# A nanobody against a bacterial P-II protein

The target is a bacterial nitrogen regulator of the P-II family. Its site is a helical surface and the neighbouring loops, which the binder, a nanobody, meets with its CDR2 and CDR3 loops. Every structure and every effect on binding described here is a computational prediction, not a measurement.

Target sequence: MKEVKAIIQPFMANHVLDSLHQIEGVSGVMSSEVRCTSAARGNLNPDINTRIELVVPDSLVDKVVDAIQLHAHTGRRGDGRIFVVDVVHAIVIRSGEKQE

Starting nanobody: EVQLVESGGGLVQAGDSLRLSCTASGRTVSDFVVAWFRQAPGKEREFVSVILARTDISDYADSVRGRFSISADSAKNTVYLQMNSLKPEDTAVYYCAVMSKKYIGRAFRAEYYDHWGQGTQVTVSS

Modelled complex:
Amino acid sequence: MKEVKAIIQPFMANHVLDSLHQIEGVSGVMSSEVRCTSAARGNLNPDINTRIELVVPDSLVDKVVDAIQLHAHTGRRGDGRIFVVDVVHAIVIRSGEKQE
Amino acid sequence: EVQLVESGGGLVQAGDSLRLSCTASGRTVSDFVVAWFRQAPGKEREFVSVILARTDISDYADSVRGRFSISADSAKNTVYLQMNSLKPEDTAVYYCAVMSKKYIGRAFRAEYYDHWGQGTQVTVSS
Repeated sequence: MKEVKAIIQPFMANHVLDSLHQIEGVSGVMSSEVRCTSAARGNLNPDINTRIELVVPDSLVDKVVDAIQLHAHTGRRGDGRIFVVDVVHAIVIRSGEKQE
Repeated sequence: EVQLVESGGGLVQAGDSLRLSCTASGRTVSDFVVAWFRQAPGKEREFVSVILARTDISDYADSVRGRFSISADSAKNTVYLQMNSLKPEDTAVYYCAVMSKKYIGRAFRAEYYDHWGQGTQVTVSS
């Protein structure tokens, strides 16, 4: 399984979330606000951005990345970044069930 | 090399539907970002809709959202644009175009599309 993290412009967040929620098998999408303090680095907006995070099966990674990238883009600086991170395993706190 | 052929255009009345087809040869549509653009007389070519055929992720210009639907049939190497509730302002030549997936962050920008069909005319009368 993979964790997908995205830092995107706040005004595009609803489009991205709507697209993600339409993908079968996607659940538990998390969003938060973050401040980027280094405007001179990378493709991030130097002000408030939206962070979107979700964990998906390997089979859904390409679809999730496409959904985020297509719906978050404006074609200008500040469109954001997507990270795909390996998840070694996940643990359900109540039951102790491990997922890989 | 990829070649694109549009079809399905015609003359219809406001409120009617049409389905446009874009059939590719030489390469599979799943290799590309595939989009429809349109150009009315005297106007610049404008973005209509885009699909990534492999993942079925799509988007639309605001002017057509809710009325038009884009889809892909990989077996026929064809992308479709279903146009419902047509209006006179939808009158244009409709073009299918493809670009490399690495440019997806430019998907609304016609200048990033490498290959274009010759277009199919859609005319919507009052």

Numbering runs sequentially along each chain, without an antibody scheme. Each round makes one nanobody mutation in the parent, the best design so far.

## The helical surface and its edge

Problem: CDR2's Asp59 rests against target Leu70 and His71. What does p.Asp59Ser do?

Solution: Predicted affinity falls sharply. Serine touches Leu70 but loses His71, although binder Gly105 gains a backbone hydrogen bond to target His73. Aspartate's carboxylate may suit the neighbouring histidine.

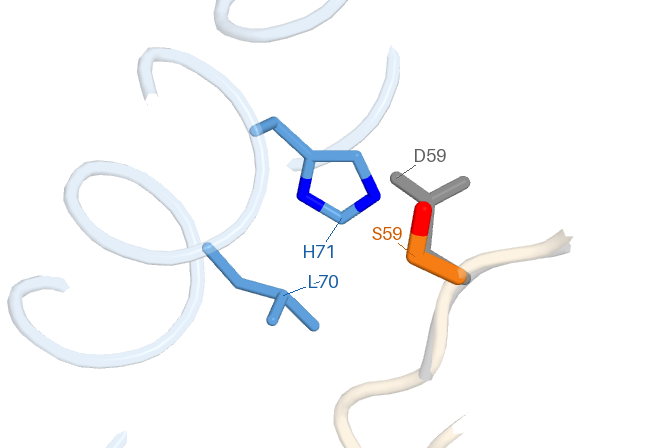
p.Asp59Ser beside Leu70 and His71, with the old side chain gray, the new one orange and target residues blue. Throughout, dashed lines are the polar contacts of just the one model drawn; the discussion ignores those that don't recur across predictions.

Problem: Phe108, in CDR3, lies against target His73. How does p.Phe108Tyr, which adds a hydroxyl, compare?

Solution: It scores below the parent. Tyrosine trades His73 for packing on target Leu70 and a hydrogen bond to its backbone. The polar group probably draws the ring from a better position.

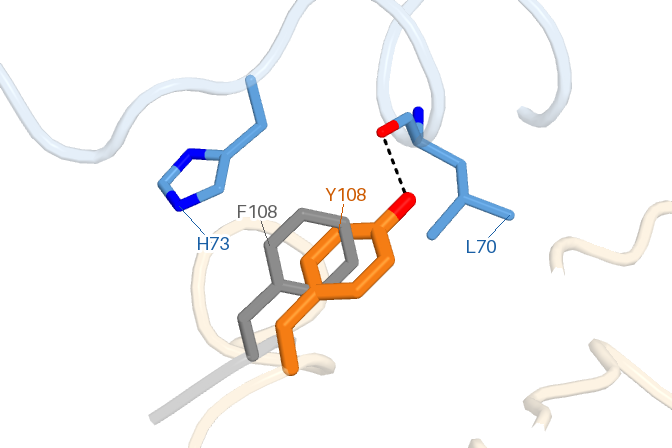
p.Phe108Tyr with target Leu70 and His73.

Problem: CDR2's Ile57 nestles among target Ile23, Lys63, Asp66, Ala67 and Leu70. What follows from p.Ile57His?

Solution: The mutation is predicted to diminish binding greatly. The complex cannot be modelled reliably, but a polar ring plausibly fits this largely hydrophobic hollow poorly.

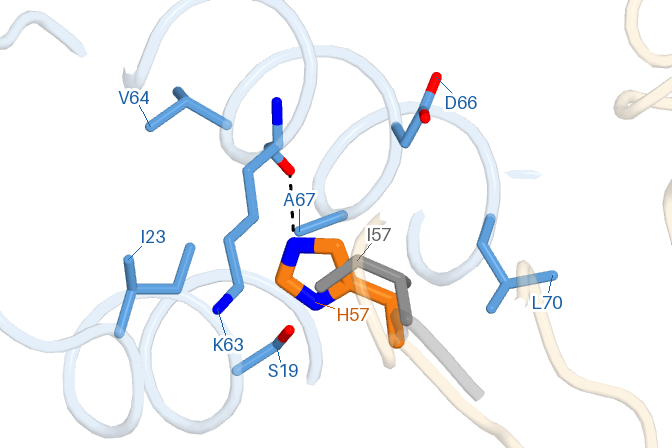
p.Ile57His among target residues including Ile23, Ala67 and Leu70.

Problem: Thr55, in CDR2, touches target Asp62 and Lys63 and hydrogen-bonds to Asp66. What happens when p.Thr55Ser removes its methyl group?

Solution: The change is computed to be strongly unfavorable. Serine keeps the hydrogen bond but loses Asp62, suggesting that threonine's shape matters alongside its hydroxyl.

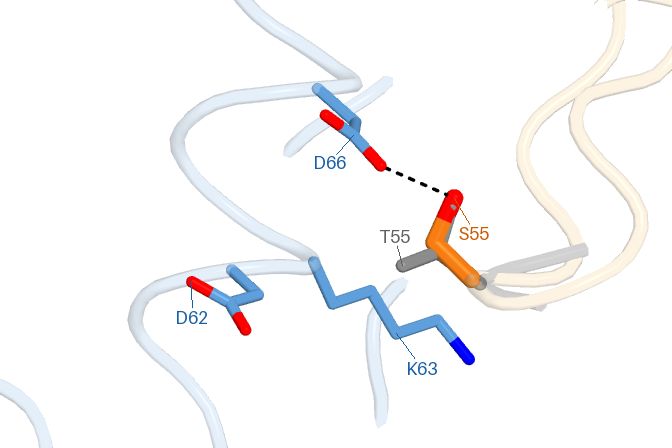
p.Thr55Ser with target Asp62, Lys63 and Asp66.

Problem: Return to Asp59, against target Leu70 and His71. How does the hydrophobic p.Asp59Ile fare?

Solution: It scores far below the parent, with no dependable model of the complex. Serine and isoleucine both lack aspartate's charge, which may be what this position needs.

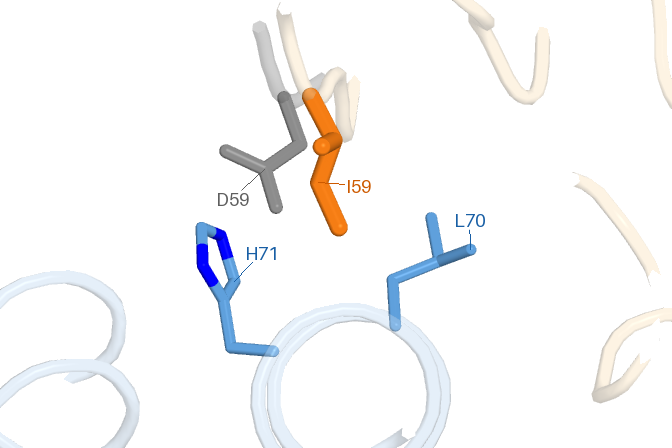
p.Asp59Ile beside target Leu70 and His71.

## The His73 loop and the adjoining helix

Problem: CDR3's Arg106 hydrogen-bonds to the backbone of target Gly75. What is the effect of p.Arg106Asn?

Solution: It is expected to reduce affinity. Asparagine instead bonds to the backbone of target Thr74 and leans on His73, which binder Phe108 no longer contacts. The shorter side chain apparently rearranges this edge.

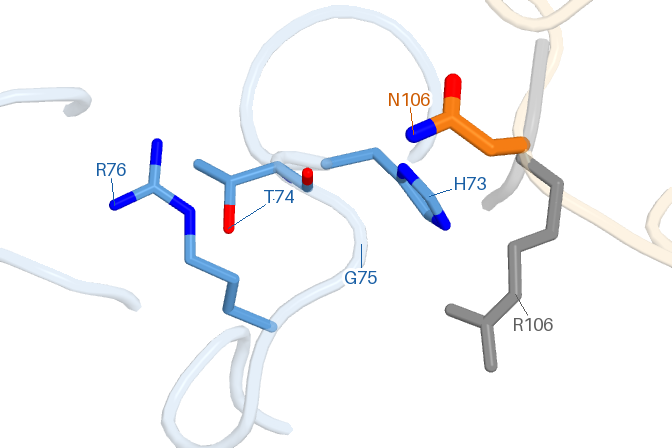
p.Arg106Asn along the target loop from His73 to Arg76.

Problem: Thr55 sits against target Asp62, Lys63 and Asp66, hydrogen-bonding to the last. Where does p.Thr55Tyr lead?

Solution: Predicted affinity falls steeply. Tyrosine keeps Asp62 and Lys63 but loses Asp66, and binder Ile57 slips off target Leu70. Binder Lys101 and Ile104 gain packing on Asp66, evidently without compensating. Together with serine, this suggests a space closely matched to threonine.

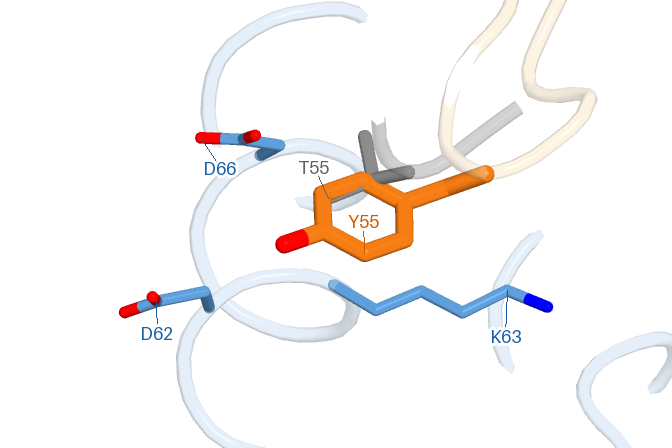
p.Thr55Tyr with target Asp62, Lys63 and Asp66.

Problem: Gly105, in CDR3, only grazes target Gln69, His73 and Gly75. What does the rigid ring of p.Gly105Pro bring?

Solution: The mutation is computed to be unfavorable, even though proline packs against His73 and makes a backbone hydrogen bond to it. The contacts do not explain this; perhaps the loop needs glycine's flexibility.

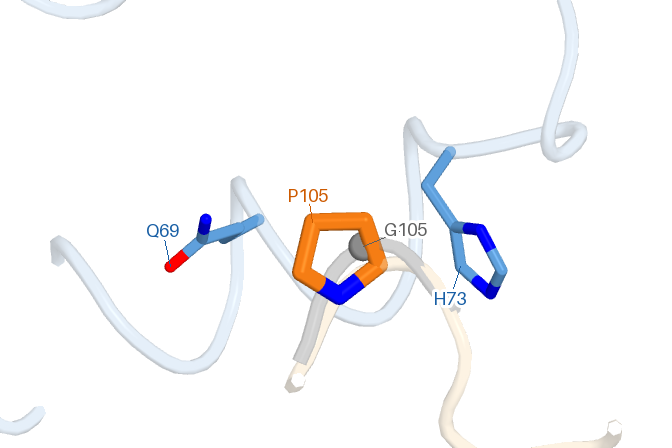
p.Gly105Pro near target Gln69 and His73.

Problem: CDR3's Ile104 lies on target Gln69 and Leu70. How does p.Ile104His compare?

Solution: It is predicted to diminish binding. Histidine finds no lasting contact, and the binder loses both Lys101's salt bridge to target Asp66 and Phe108's packing on His73. Binder Tyr103, Gly105 and Arg106 gain contacts, but a nonpolar side chain probably seats the loop better.

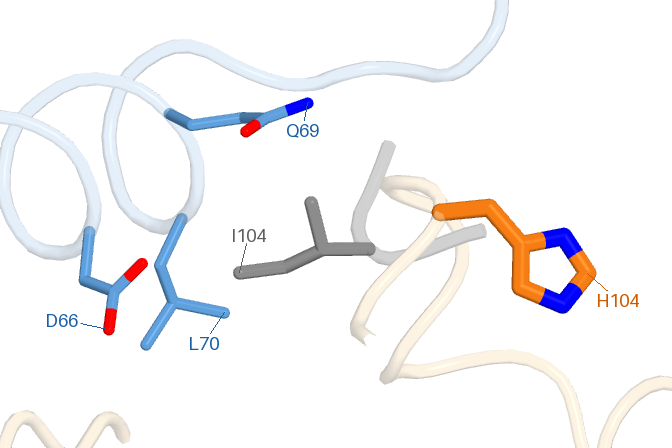
p.Ile104His with target Asp66, Gln69 and Leu70.

Problem: Take Ile104 again, on target Gln69 and Leu70. What about its isomer, through p.Ile104Leu?

Solution: Predicted affinity rises, and this design becomes the parent. Leucine packs on Gln69, though not on Leu70 in this model, so added contact is not the explanation. Branching farther from the backbone may suit the loop while preserving hydrophobic bulk.

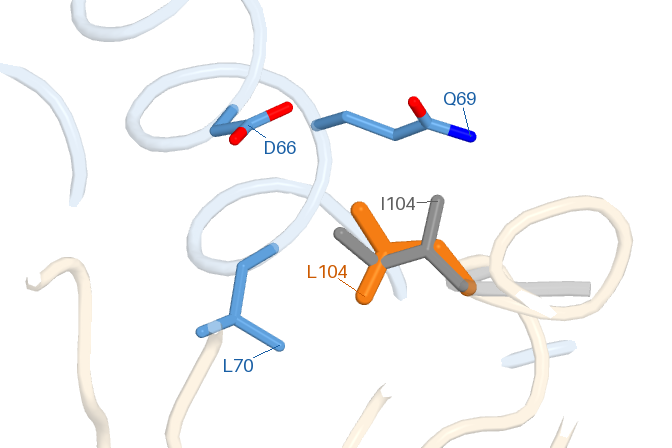
p.Ile104Leu with target Asp66, Gln69 and Leu70.

## The acidic patch

Problem: In this parent, CDR2's Arg54 forms a salt bridge with target Asp62. What does p.Arg54Tyr do?

Solution: It is expected to reduce affinity greatly, and the binder's placement becomes uncertain. Losing a positive charge beside an acidic surface is a plausible cause.

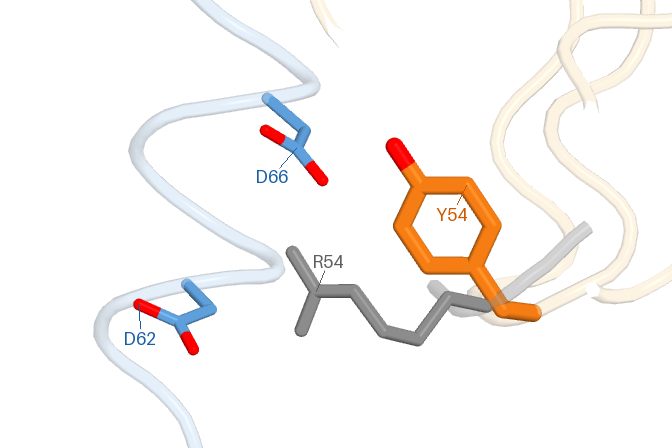
p.Arg54Tyr near target Asp62 and Asp66.

Problem: CDR3's Lys101 makes a salt bridge with target Asp66. How does the neutral p.Lys101Gln fare?

Solution: The design scores far below the parent. Glutamine hydrogen-bonds to Asp66, and binder Arg54 now forms a salt bridge there, yet neither seems to replace lysine's charge.

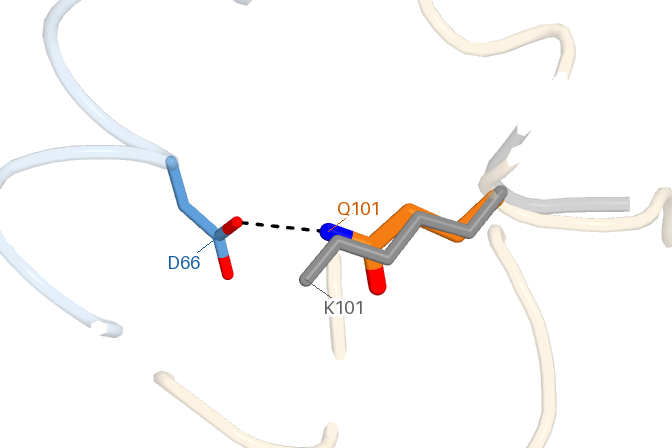
p.Lys101Gln with target Asp66.

## Around Gln69, Leu70 and His73

Problem: Phe108 packs against target His73. What comes of a different ring, with p.Phe108His?

Solution: This is computed to be highly unfavorable. The new histidine hydrogen-bonds to His73 in place of packing, and binder Asp59 loses a hydrogen bond to target His15. As with tyrosine, polarity appears a poor trade for nonpolar contact.

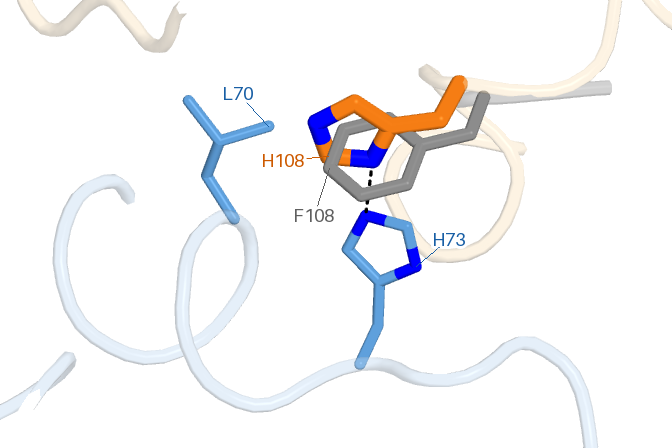
p.Phe108His with target Leu70 and His73.

Problem: Gly105 skims target Gln69, His73, Gly75 and Asp79. What happens with the long, positive side chain of p.Gly105Arg?

Solution: Predicted affinity falls markedly. Arginine merely brushes Gly75 and forms no salt bridge with Asp79, so it probably costs glycine's freedom for little return.

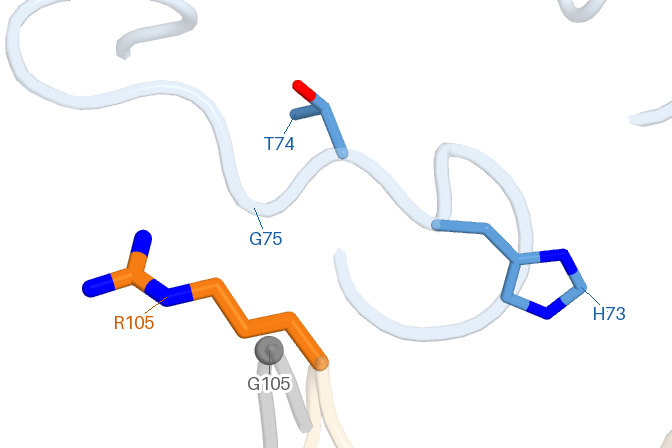
p.Gly105Arg beside target His73, Thr74 and Gly75.

Problem: CDR2's Leu52 rests on target Asp66. What is the effect of shortening it with p.Leu52Val?

Solution: The mutation is predicted to boost binding and is carried into the parent. Valine hardly reaches Asp66, while binder Leu104 now packs against it. The smaller residue may leave CDR3 room to settle on the helix.

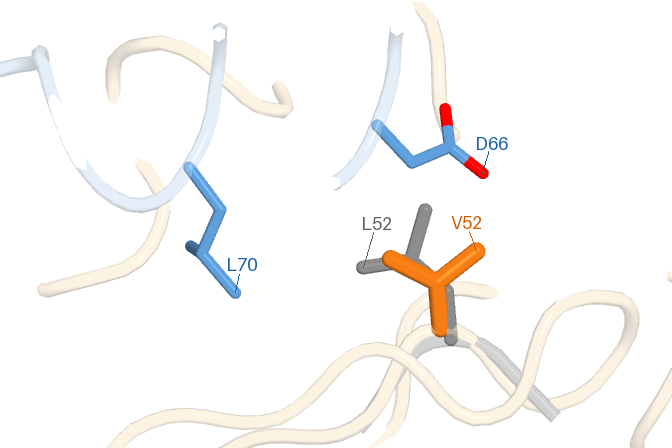
p.Leu52Val with target Asp66 and Leu70.

Problem: Gly105 still makes only glancing contact with target Gln69, His73, Gly75 and Asp79. How does p.Gly105Ile compare?

Solution: It is predicted to diminish binding substantially, although isoleucine packs on Gln69. Rigid, charged and hydrophobic replacements all score below glycine, suggesting a need for its small size or backbone freedom.

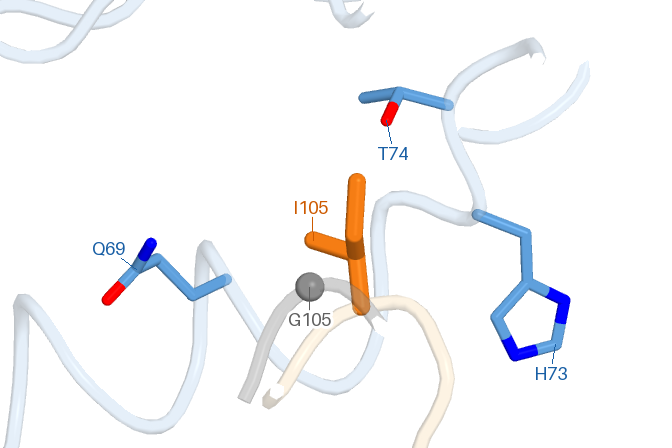
p.Gly105Ile near target Gln69, His73 and Thr74.

Problem: Leu104 now spans target Asp66, Gln69 and Leu70. What follows when p.Leu104Gly removes the side chain?

Solution: A large fall in affinity is predicted. Glycine scarcely touches Gln69, and new contacts from binder Arg54, Tyr103 and Gly105 do not make up the difference. Leucine's packing probably anchors CDR3.

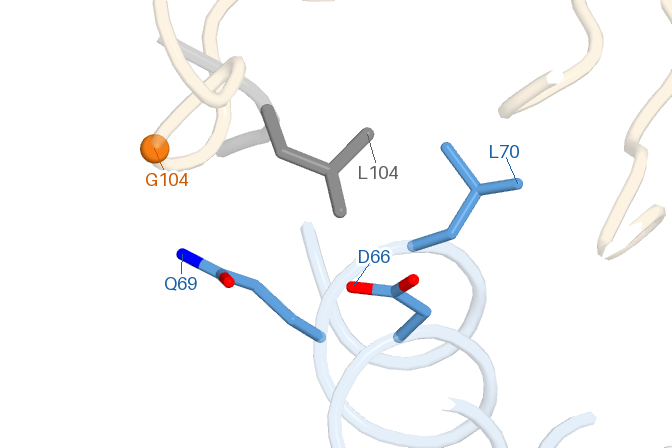
p.Leu104Gly with target Asp66, Gln69 and Leu70.

## The interface as a whole

The best design carries p.Leu52Val and p.Ile104Leu. It scores above the starting nanobody, and its interface is modelled with confidence.

Final nanobody: EVQLVESGGGLVQAGDSLRLSCTASGRTVSDFVVAWFRQAPGKEREFVSVIVARTDISDYADSVRGRFSISADSAKNTVYLQMNSLKPEDTAVYYCAVMSKKYLGRAFRAEYYDHWGQGTQVTVSS

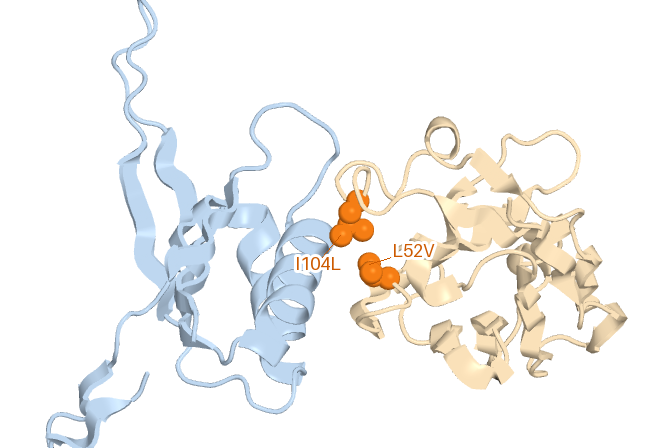
The final complex, with the target pale blue, the binder pale orange and the mutated side chains as orange spheres.

The predictions favor a nonpolar core on the target helix. Binder Val50 and Ile57 cover target Leu70, leucine at binder position 104 lies across Asp66, Gln69 and Leu70, and the smaller valine is preferred at 52. Target Asp62 and Asp66 call for positive partners, binder Arg54 and Lys101, together with the compact Thr55.

At the edge, the predictions favor binder Asp59 beside target His71, which also hydrogen-bonds with the backbone of binder Ser58. They likewise favor Phe108 against target His73, Arg106 reaching target Gly75, and glycine at binder position 105.

They disfavor polar rings at binder positions 57, 104 and 108, removing the charges at 54, 59, 101 and 106, resizing Thr55, or stripping the side chain from 104. Nor is an extra hydrogen bond a gain in itself: the one from binder Gly105 to target His73 appears repeatedly in designs predicted to bind more weakly.